Scientist: The target is a DUF3343 domain-containing protein from Tissierellia: MREEKYYIVILESKNHAVQLIYILENLGYKRFRLISAPCQIRAGCDFGIEFKNLSDLKIIKNETNRLNTKIKGIYSIERKNKKKIIRKLNHLI

The starting binder is a nanobody: EVQLVESGGGVVQPGGSLRLSCAASGFTVSSYSMSWVRQAPGKGPEWVSAILRLTGRTYYADSVKGRFTISRDNSKNTLYLQMNSLRPEDTALYYCAKDLPPLLLGQGGISSQGTLVTVSS

A model of the two together, with the target as the first chain:
């Protein structure tokens, strides 16, 4: 059984994250989710885009550029042995 | 040709409930992502809830999560927003919207004119 590993992209604003999930659905992608970002990642609660394959970051980057907004943060989240491991991947922005 | 007509607004006391309806003509509600948006007096529009066309997933703004429920009835081609445990800060003009925000395409999304919800004692 595979352990959970997933990624979250945080955009500059909540509204951009909502717009992005609509766009991804309209393009036919079923594998992205809008989530409330954990406060551990940010000082305030915000929305992010959840995805499972890091290769999908290219799709998110392309559509973020079309929105004329910026990715504020990229994180990986992994749950292993009842432990949640959060890594900041902002070098990938 | 394409129309969204909402109803169900009104005046209600704090803690009360209302159900908003948004009847669509000229398109099939289940074929598009649909949303509810509200605008309080003197404020900009605030996204409230969405139901997505492909996955059927529902999403809510944190301010309404647990109190509001978006749904659709495909046999009536109608979108609903059930609003429970209403608070004075929920007072706003509520309207429903079809598909993408106009920001990306230059096409206006189709939206309704709005129904006023007032929550006060």
């Amino acid at each position: 059984m595979r352990e959970e590993k997933y990624y979250i992209v945080i955009l500059e604003s909540k509204n951009h994250a909502v717009q992005l999930i609509y766009i991804l659905e309209n393009l036919g992608y079923k594998r992205f989710r809008l989530i409330s970002a954990p406060c551990q990642i940010r000082a305030g609660c915000d929305f992010g885009i959840e995805f499972k394959n890091l290769s999908d970051l290219k799709i998110i980057k392309n559509e973020t550029n079309r929105l004329n907004t910026k990715i504020k943060g990229i994180y990986s989240i992994e749950r292993k042995n009842k432990k949640k491991i959060i890594r900041k991947l902002n070098h990938l922005i | 040709e394409v129309q969204l007509v909402e109803s169900g607004g009104g005046v209600v006391q704090p803690g009360g409930s209302l159900r908003l309806s948004c009847a669509a003509s000229g398109f099939t509600v289940s074929s598009y992502s649909m949303s509810w948006v509200r605008q309080a007096p003197g404020k900009g529009p605030e996204w409230v809830s969405a139901i997505l066309r492909l996955t059927g997933r529902t999403y809510y703004a944190d301010s309404v999560k647990g109190r509001f429920t978006i749904s659709r009835d495909n046999s009536k081609n109608t979108l609903y927003l059930q609003m429970n445990s209403l608070r004075p800060e929920d007072t706003a003009l509520y309207y429903c919207a079809k598909d993408l925000p106009p920001l990306l395409l230059g096409q206006g999304g189709i939206s309704s004119q709005g129904t006023l919800v007032t929550v006060s004692s």

How does it sit?

Colleague: Every structure and outcome here is a model's prediction, with nothing measured. Numbering is sequential along each chain, without an antibody scheme.

Against a target helix, binder S33, A50 and L100 surround Y22, while binder residues 52 to 55 cover E25 and N26. Beside it, binder R57 and Y59 hydrogen-bond to the target backbone at K30 and L34, and binder D62 and K65 to target S36.

Scientist: Taking that design as the incumbent, does the S35M, Y59T mutant gain or lose affinity?

Colleague: It loses a great deal of predicted affinity, and no reliable pose emerges. Threonine is probably too short to reach target L34 as tyrosine does, though methionine could also crowd target Y22, which S35 only grazes.

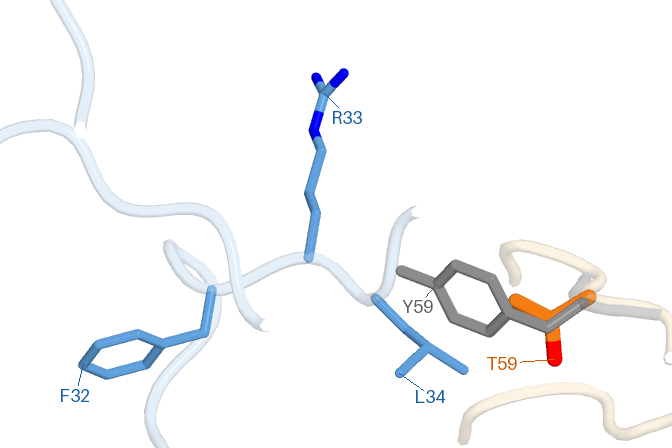
Y59T laid onto the earlier pose near target F32, R33 and L34, with the old side chain gray, the new orange and target residues blue. The close-ups each come from a single predicted structure, whose polar contacts are dashed; the text counts only contacts that most of the models share.

Scientist: What is the expected effect of R53F with Q107G?

Colleague: They are expected to enhance binding, and this mutant becomes the incumbent. Binder 53 trades hydrogen bonds with target N26 for packing against E25 and N26. Binder 107, previously without steady contact, now brushes target Q19, while binder P101 stops packing there. A flat ring may suit this end of the helix, but either replacement could be responsible.

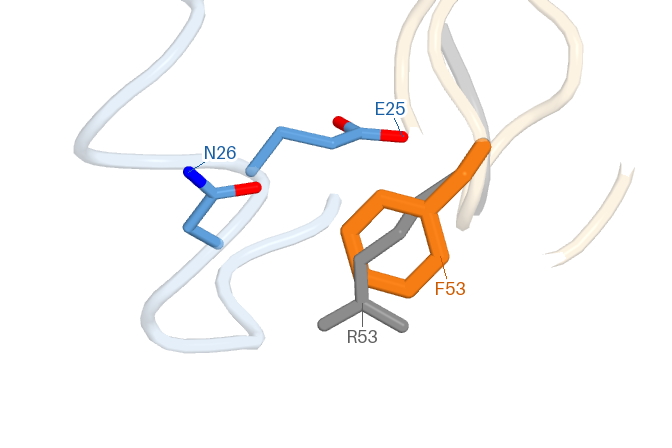
R53F beside target E25 and N26.

Scientist: Would L52Y with Y59F help or hurt?

Colleague: Hurt badly, the model says, leaving the pose uncertain. Phenylalanine lacks the hydroxyl that binder Y59 offers to the target L34 backbone, and tyrosine may be too bulky where binder L52 rests on target E25.

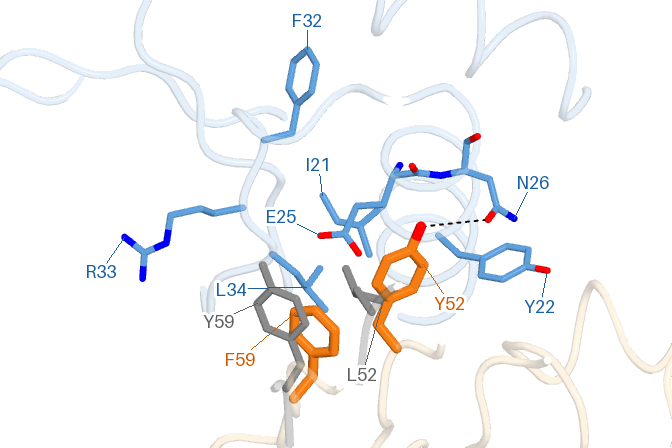
L52Y and Y59F among target I21, Y22, E25 and L34.

Scientist: Hypothetically, would F53L with Y59M tighten or loosen the nanobody's hold on the target?

Colleague: Loosen it greatly, by prediction, with no dependable placement. Leucine removes the ring lying on target E25 and N26, and methionine cannot reproduce tyrosine's hydrogen bond to target L34. Either loss might matter.

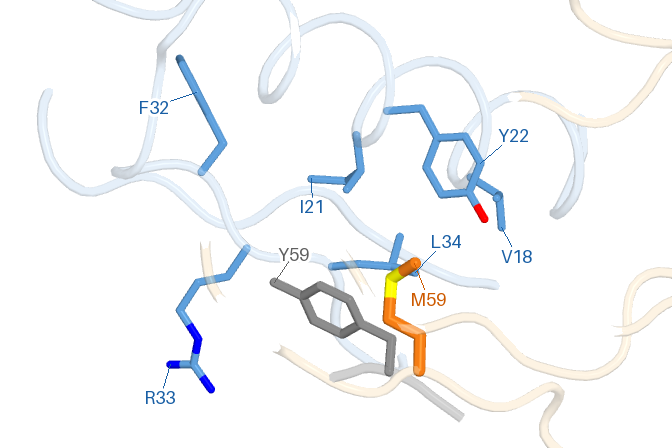
Y59M near target V18, I21 and L34.

Scientist: Does the F53R, G107R mutant bind less well than the incumbent?

Colleague: Yes, far less well in the model. R53 exchanges ring packing for a hydrogen bond to the target N26 backbone. R107 loses glycine's light touch on target Q19, and binder R57 loses a bond the incumbent makes to the target F32 backbone. The added charges apparently buy little.

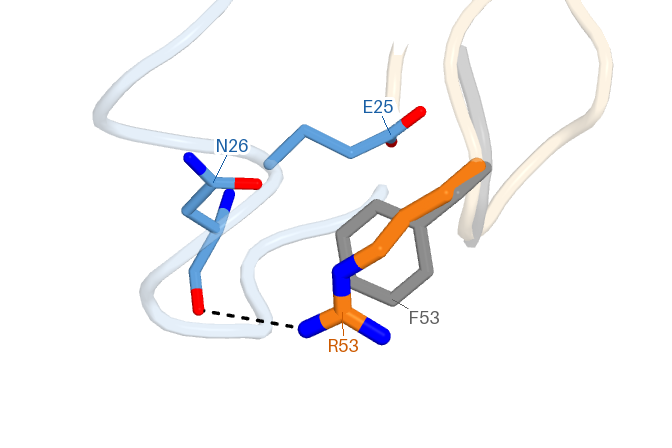
F53R beside target E25 and N26.

Scientist: Is affinity gained or lost with A50L and R57W?

Colleague: A large loss is predicted. Binder A50 nestles against target Y22, whereas leucine only skims target V18 and I21. W57 still leans on target R33 and removes a like-charge pairing, but gives up arginine's bonds to the K30 and F32 backbone. Those bonds, or a small residue at 50, seem to outweigh a new hydrogen bond from binder D99 to target Y22.

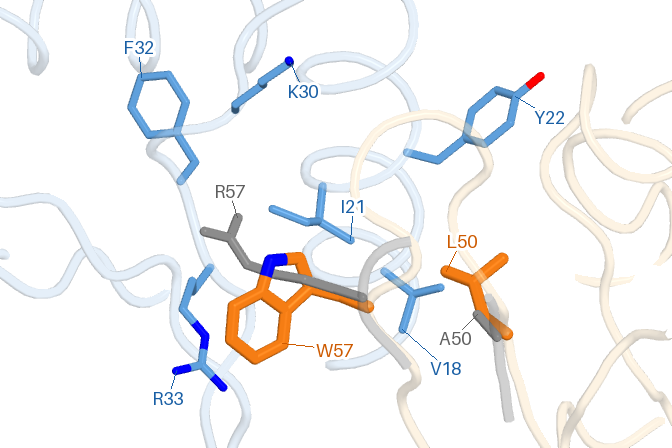
R57W and A50L among target Y22, K30, F32 and R33.

Scientist: What should F53R with L100G do to binding?

Colleague: They are expected to diminish it. R53 again swaps packing for a backbone bond to target N26, and glycine gives up most of leucine's contact with target Q19 and Y22. Binder W47 gains a hydrogen bond to Y22 and binder L52 settles against it, perhaps cushioning the loss.

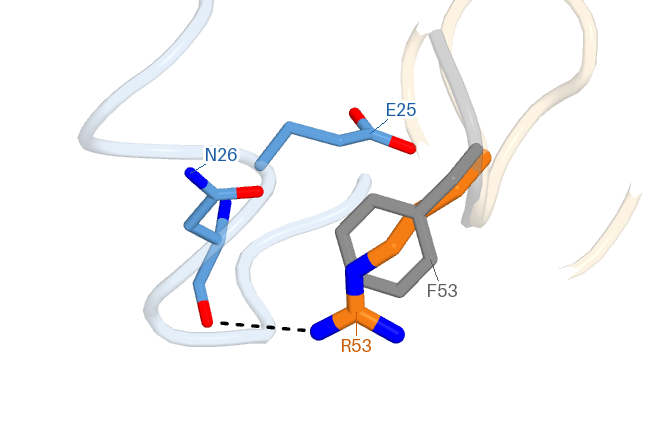
F53R next to target E25 and N26.

Scientist: Do Y59M and D99W help or hurt the interaction?

Colleague: They hurt severely in the prediction, which finds no convincing pose. The hydroxyl that bonds to target L34 is gone again, and tryptophan may not fit where binder D99 lightly meets target Y22 and N26.

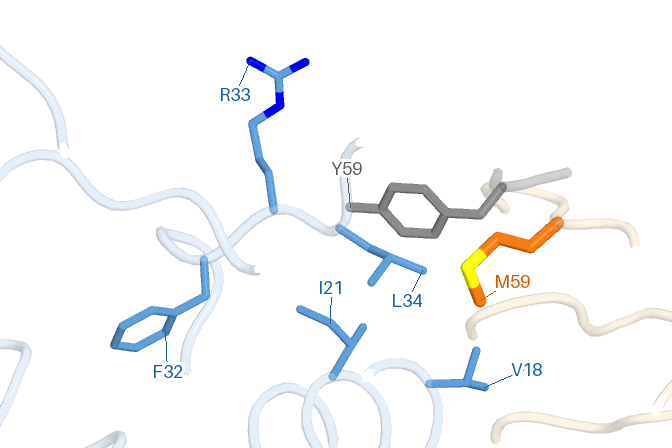
Y59M near target I21, R33 and L34.

Scientist: Would the binder fare worse with L52R and D99T, or better?

Colleague: Predicted binding is far worse, and the pose is unresolved. Arginine might look attractive beside target E25, but leucine packs against that residue, and a long charged chain may fill the space poorly. Threonine also alters a marginal contact with target Y22 and N26, so the blame is unclear.

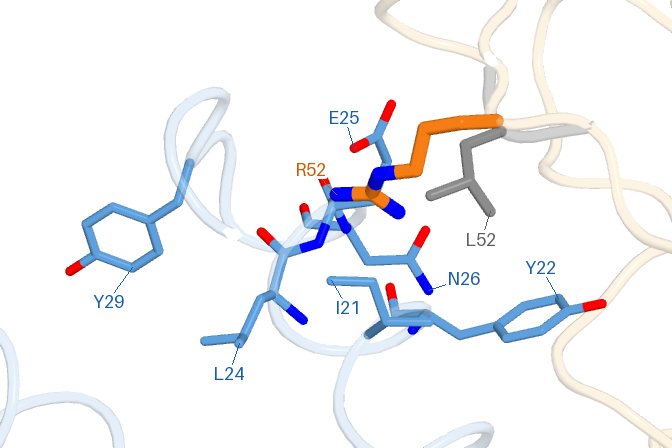
L52R laid onto the earlier pose near target Y22, E25 and N26.

Scientist: Does the L54R, L105H mutant bind less well?

Colleague: Yes, much less well as modelled, with no trustworthy pose. Binder L54 lies against target E25, G28 and K30, its backbone bonding to E25, and arginine there might be repelled by K30. Histidine could meanwhile disturb binder L105's packing on target H16 and its backbone bond to Q19.

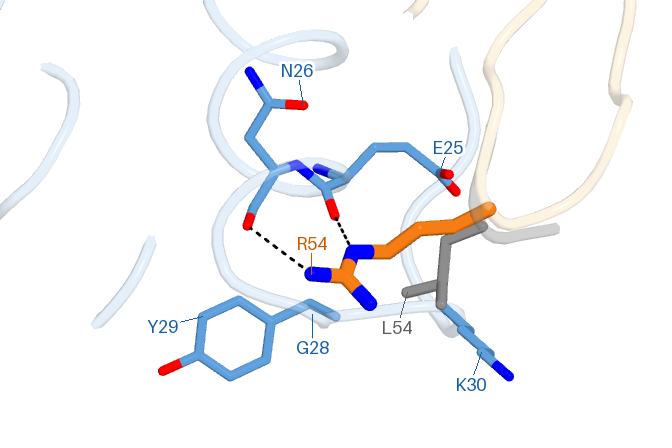
L54R beside target E25, G28 and K30.

Scientist: Does F53W with R57T gain or lose affinity?

Colleague: Computed affinity falls sharply, and the binder cannot be placed with confidence. Threonine probably cannot span the gap that arginine bridges to the target K30 and F32 backbone. Whether target E25 and N26 would accept the larger ring alone stays unknown.

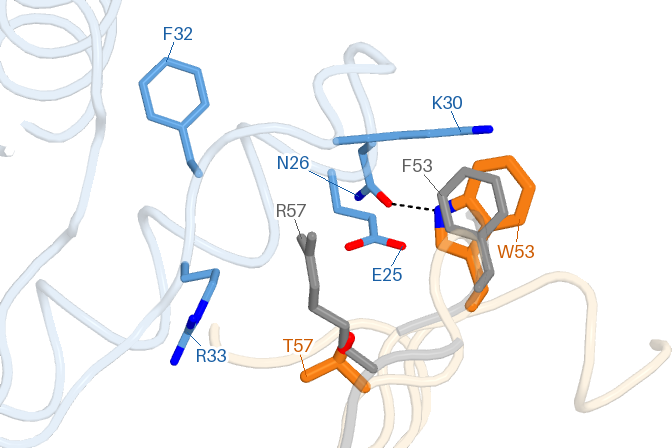
R57T and F53W among target E25, N26, K30 and F32.

Scientist: What effect is expected from L54H with D99L?

Colleague: Greatly diminished binding is expected, without a settled pose. Histidine is more polar than leucine and may fit poorly against target E25, G28 and K30, while L99 removes a polar group near target Y22 and N26.

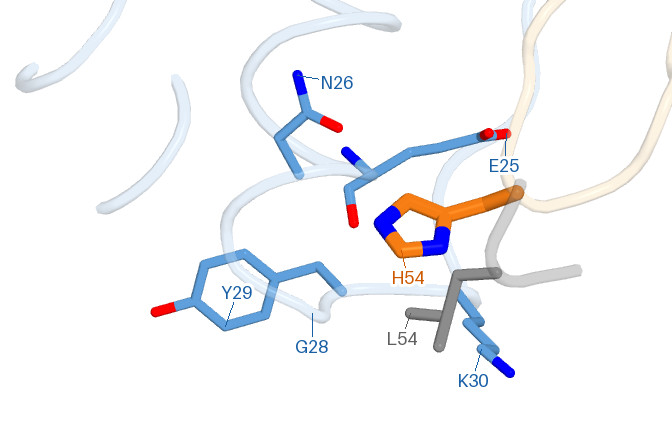
L54H beside target E25, G28 and K30.

Scientist: Would L52I with Y59T help or hurt?

Colleague: Hurt greatly, according to the model, and no clear pose results. Isoleucine's earlier branching could upset packing on target E25, but I suspect the missing bond to target L34, since each mutant replacing binder Y59 has fared similarly.

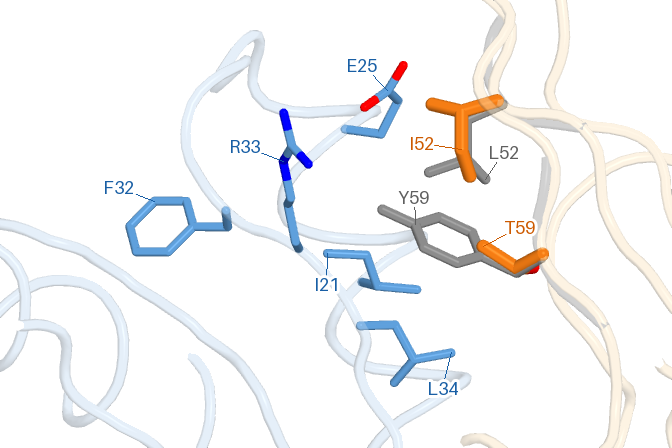
Y59T and L52I laid onto the earlier pose near target I21, E25 and L34.

Scientist: Would S35V with L105H make a better binder or a worse one?

Colleague: A far worse one is predicted, its placement uncertain. In the incumbent, binder S35 hydrogen-bonds to target Y22, which valine's side chain cannot do. Histidine again replaces the leucine contacting target H16 and Q19, so either could be the cause.

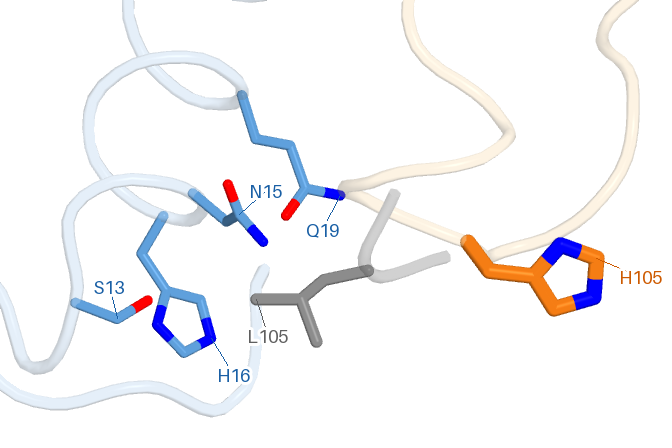
L105H laid onto the earlier pose near target N15, H16 and Q19.

Scientist: Does the G56K, L100Y mutant bind less well than the incumbent?

Colleague: No, it is predicted to bind better and becomes the incumbent. Y100 keeps leucine's packing on target Q19 and Y22, extends to V18 and hydrogen-bonds to the N15 backbone. Binder W47 gains a bond to target Y22, and binder Y59 gains packing on target I21. K56, like glycine, hardly meets target E25. That points toward tyrosine's reach and hydroxyl, although neither replacement appears alone.

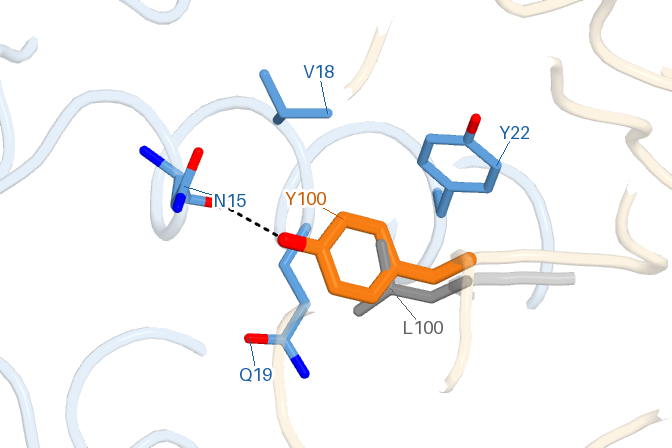
L100Y among target N15, V18, Q19 and Y22.

Scientist: Is affinity gained or lost with L54E and L105S?

Colleague: Predicted affinity drops steeply, with no credible pose. Glutamate puts a negative charge where leucine rests on target E25, possibly causing repulsion. Binder L105 only grazes target Q19 in this incumbent, though serine could still change its loop's shape.

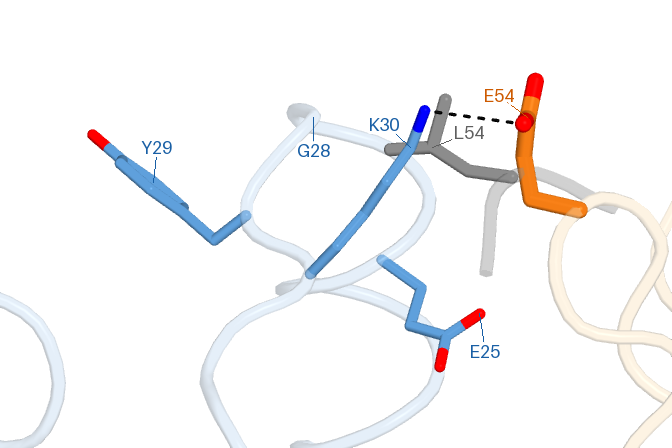
L54E beside target E25, G28 and K30.

Scientist: Which design is best overall?

Colleague: The one carrying R53F, G56K, L100Y and Q107G, which has a confident modelled interface and far better predicted binding than the start: EVQLVESGGGVVQPGGSLRLSCAASGFTVSSYSMSWVRQAPGKGPEWVSAILFLTKRTYYADSVKGRFTISRDNSKNTLYLQMNSLRPEDTALYYCAKDYPPLLLGGGGISSQGTLVTVSS

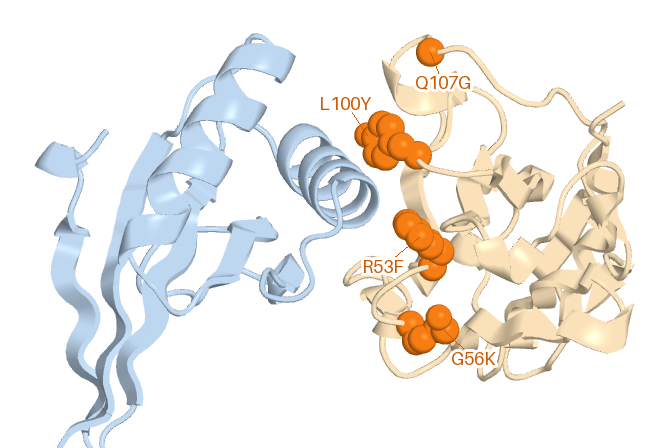
The final complex, with the target pale blue, the binder pale orange and side chains differing from the start as orange spheres.

Scientist: So what does this target want from a binder?

Colleague: The predictions favor aromatic rings along its helix: binder F53 on target E25 and N26, and binder Y100 across V18, Q19 and Y22, bonding to N15. Around target Y22 they favor small binder residues at 33, 35 and 50, with hydrogen bonds from S35 and W47. Around target E25 they favor binder leucines at 52 and 54, with T55 hydrogen-bonding.

They also favor long hydrogen-bond donors that reach the target backbone, binder R57 to K30 and F32 and binder Y59 to L34, while binder D62 and K65 hold target S36. They weigh against shortening those donors, removing Y59's hydroxyl, putting charged or polar side chains at binder 52 or 54, or adding bulk at 35 and 50. Because the replacements all come in pairs, each single-position preference remains an inference.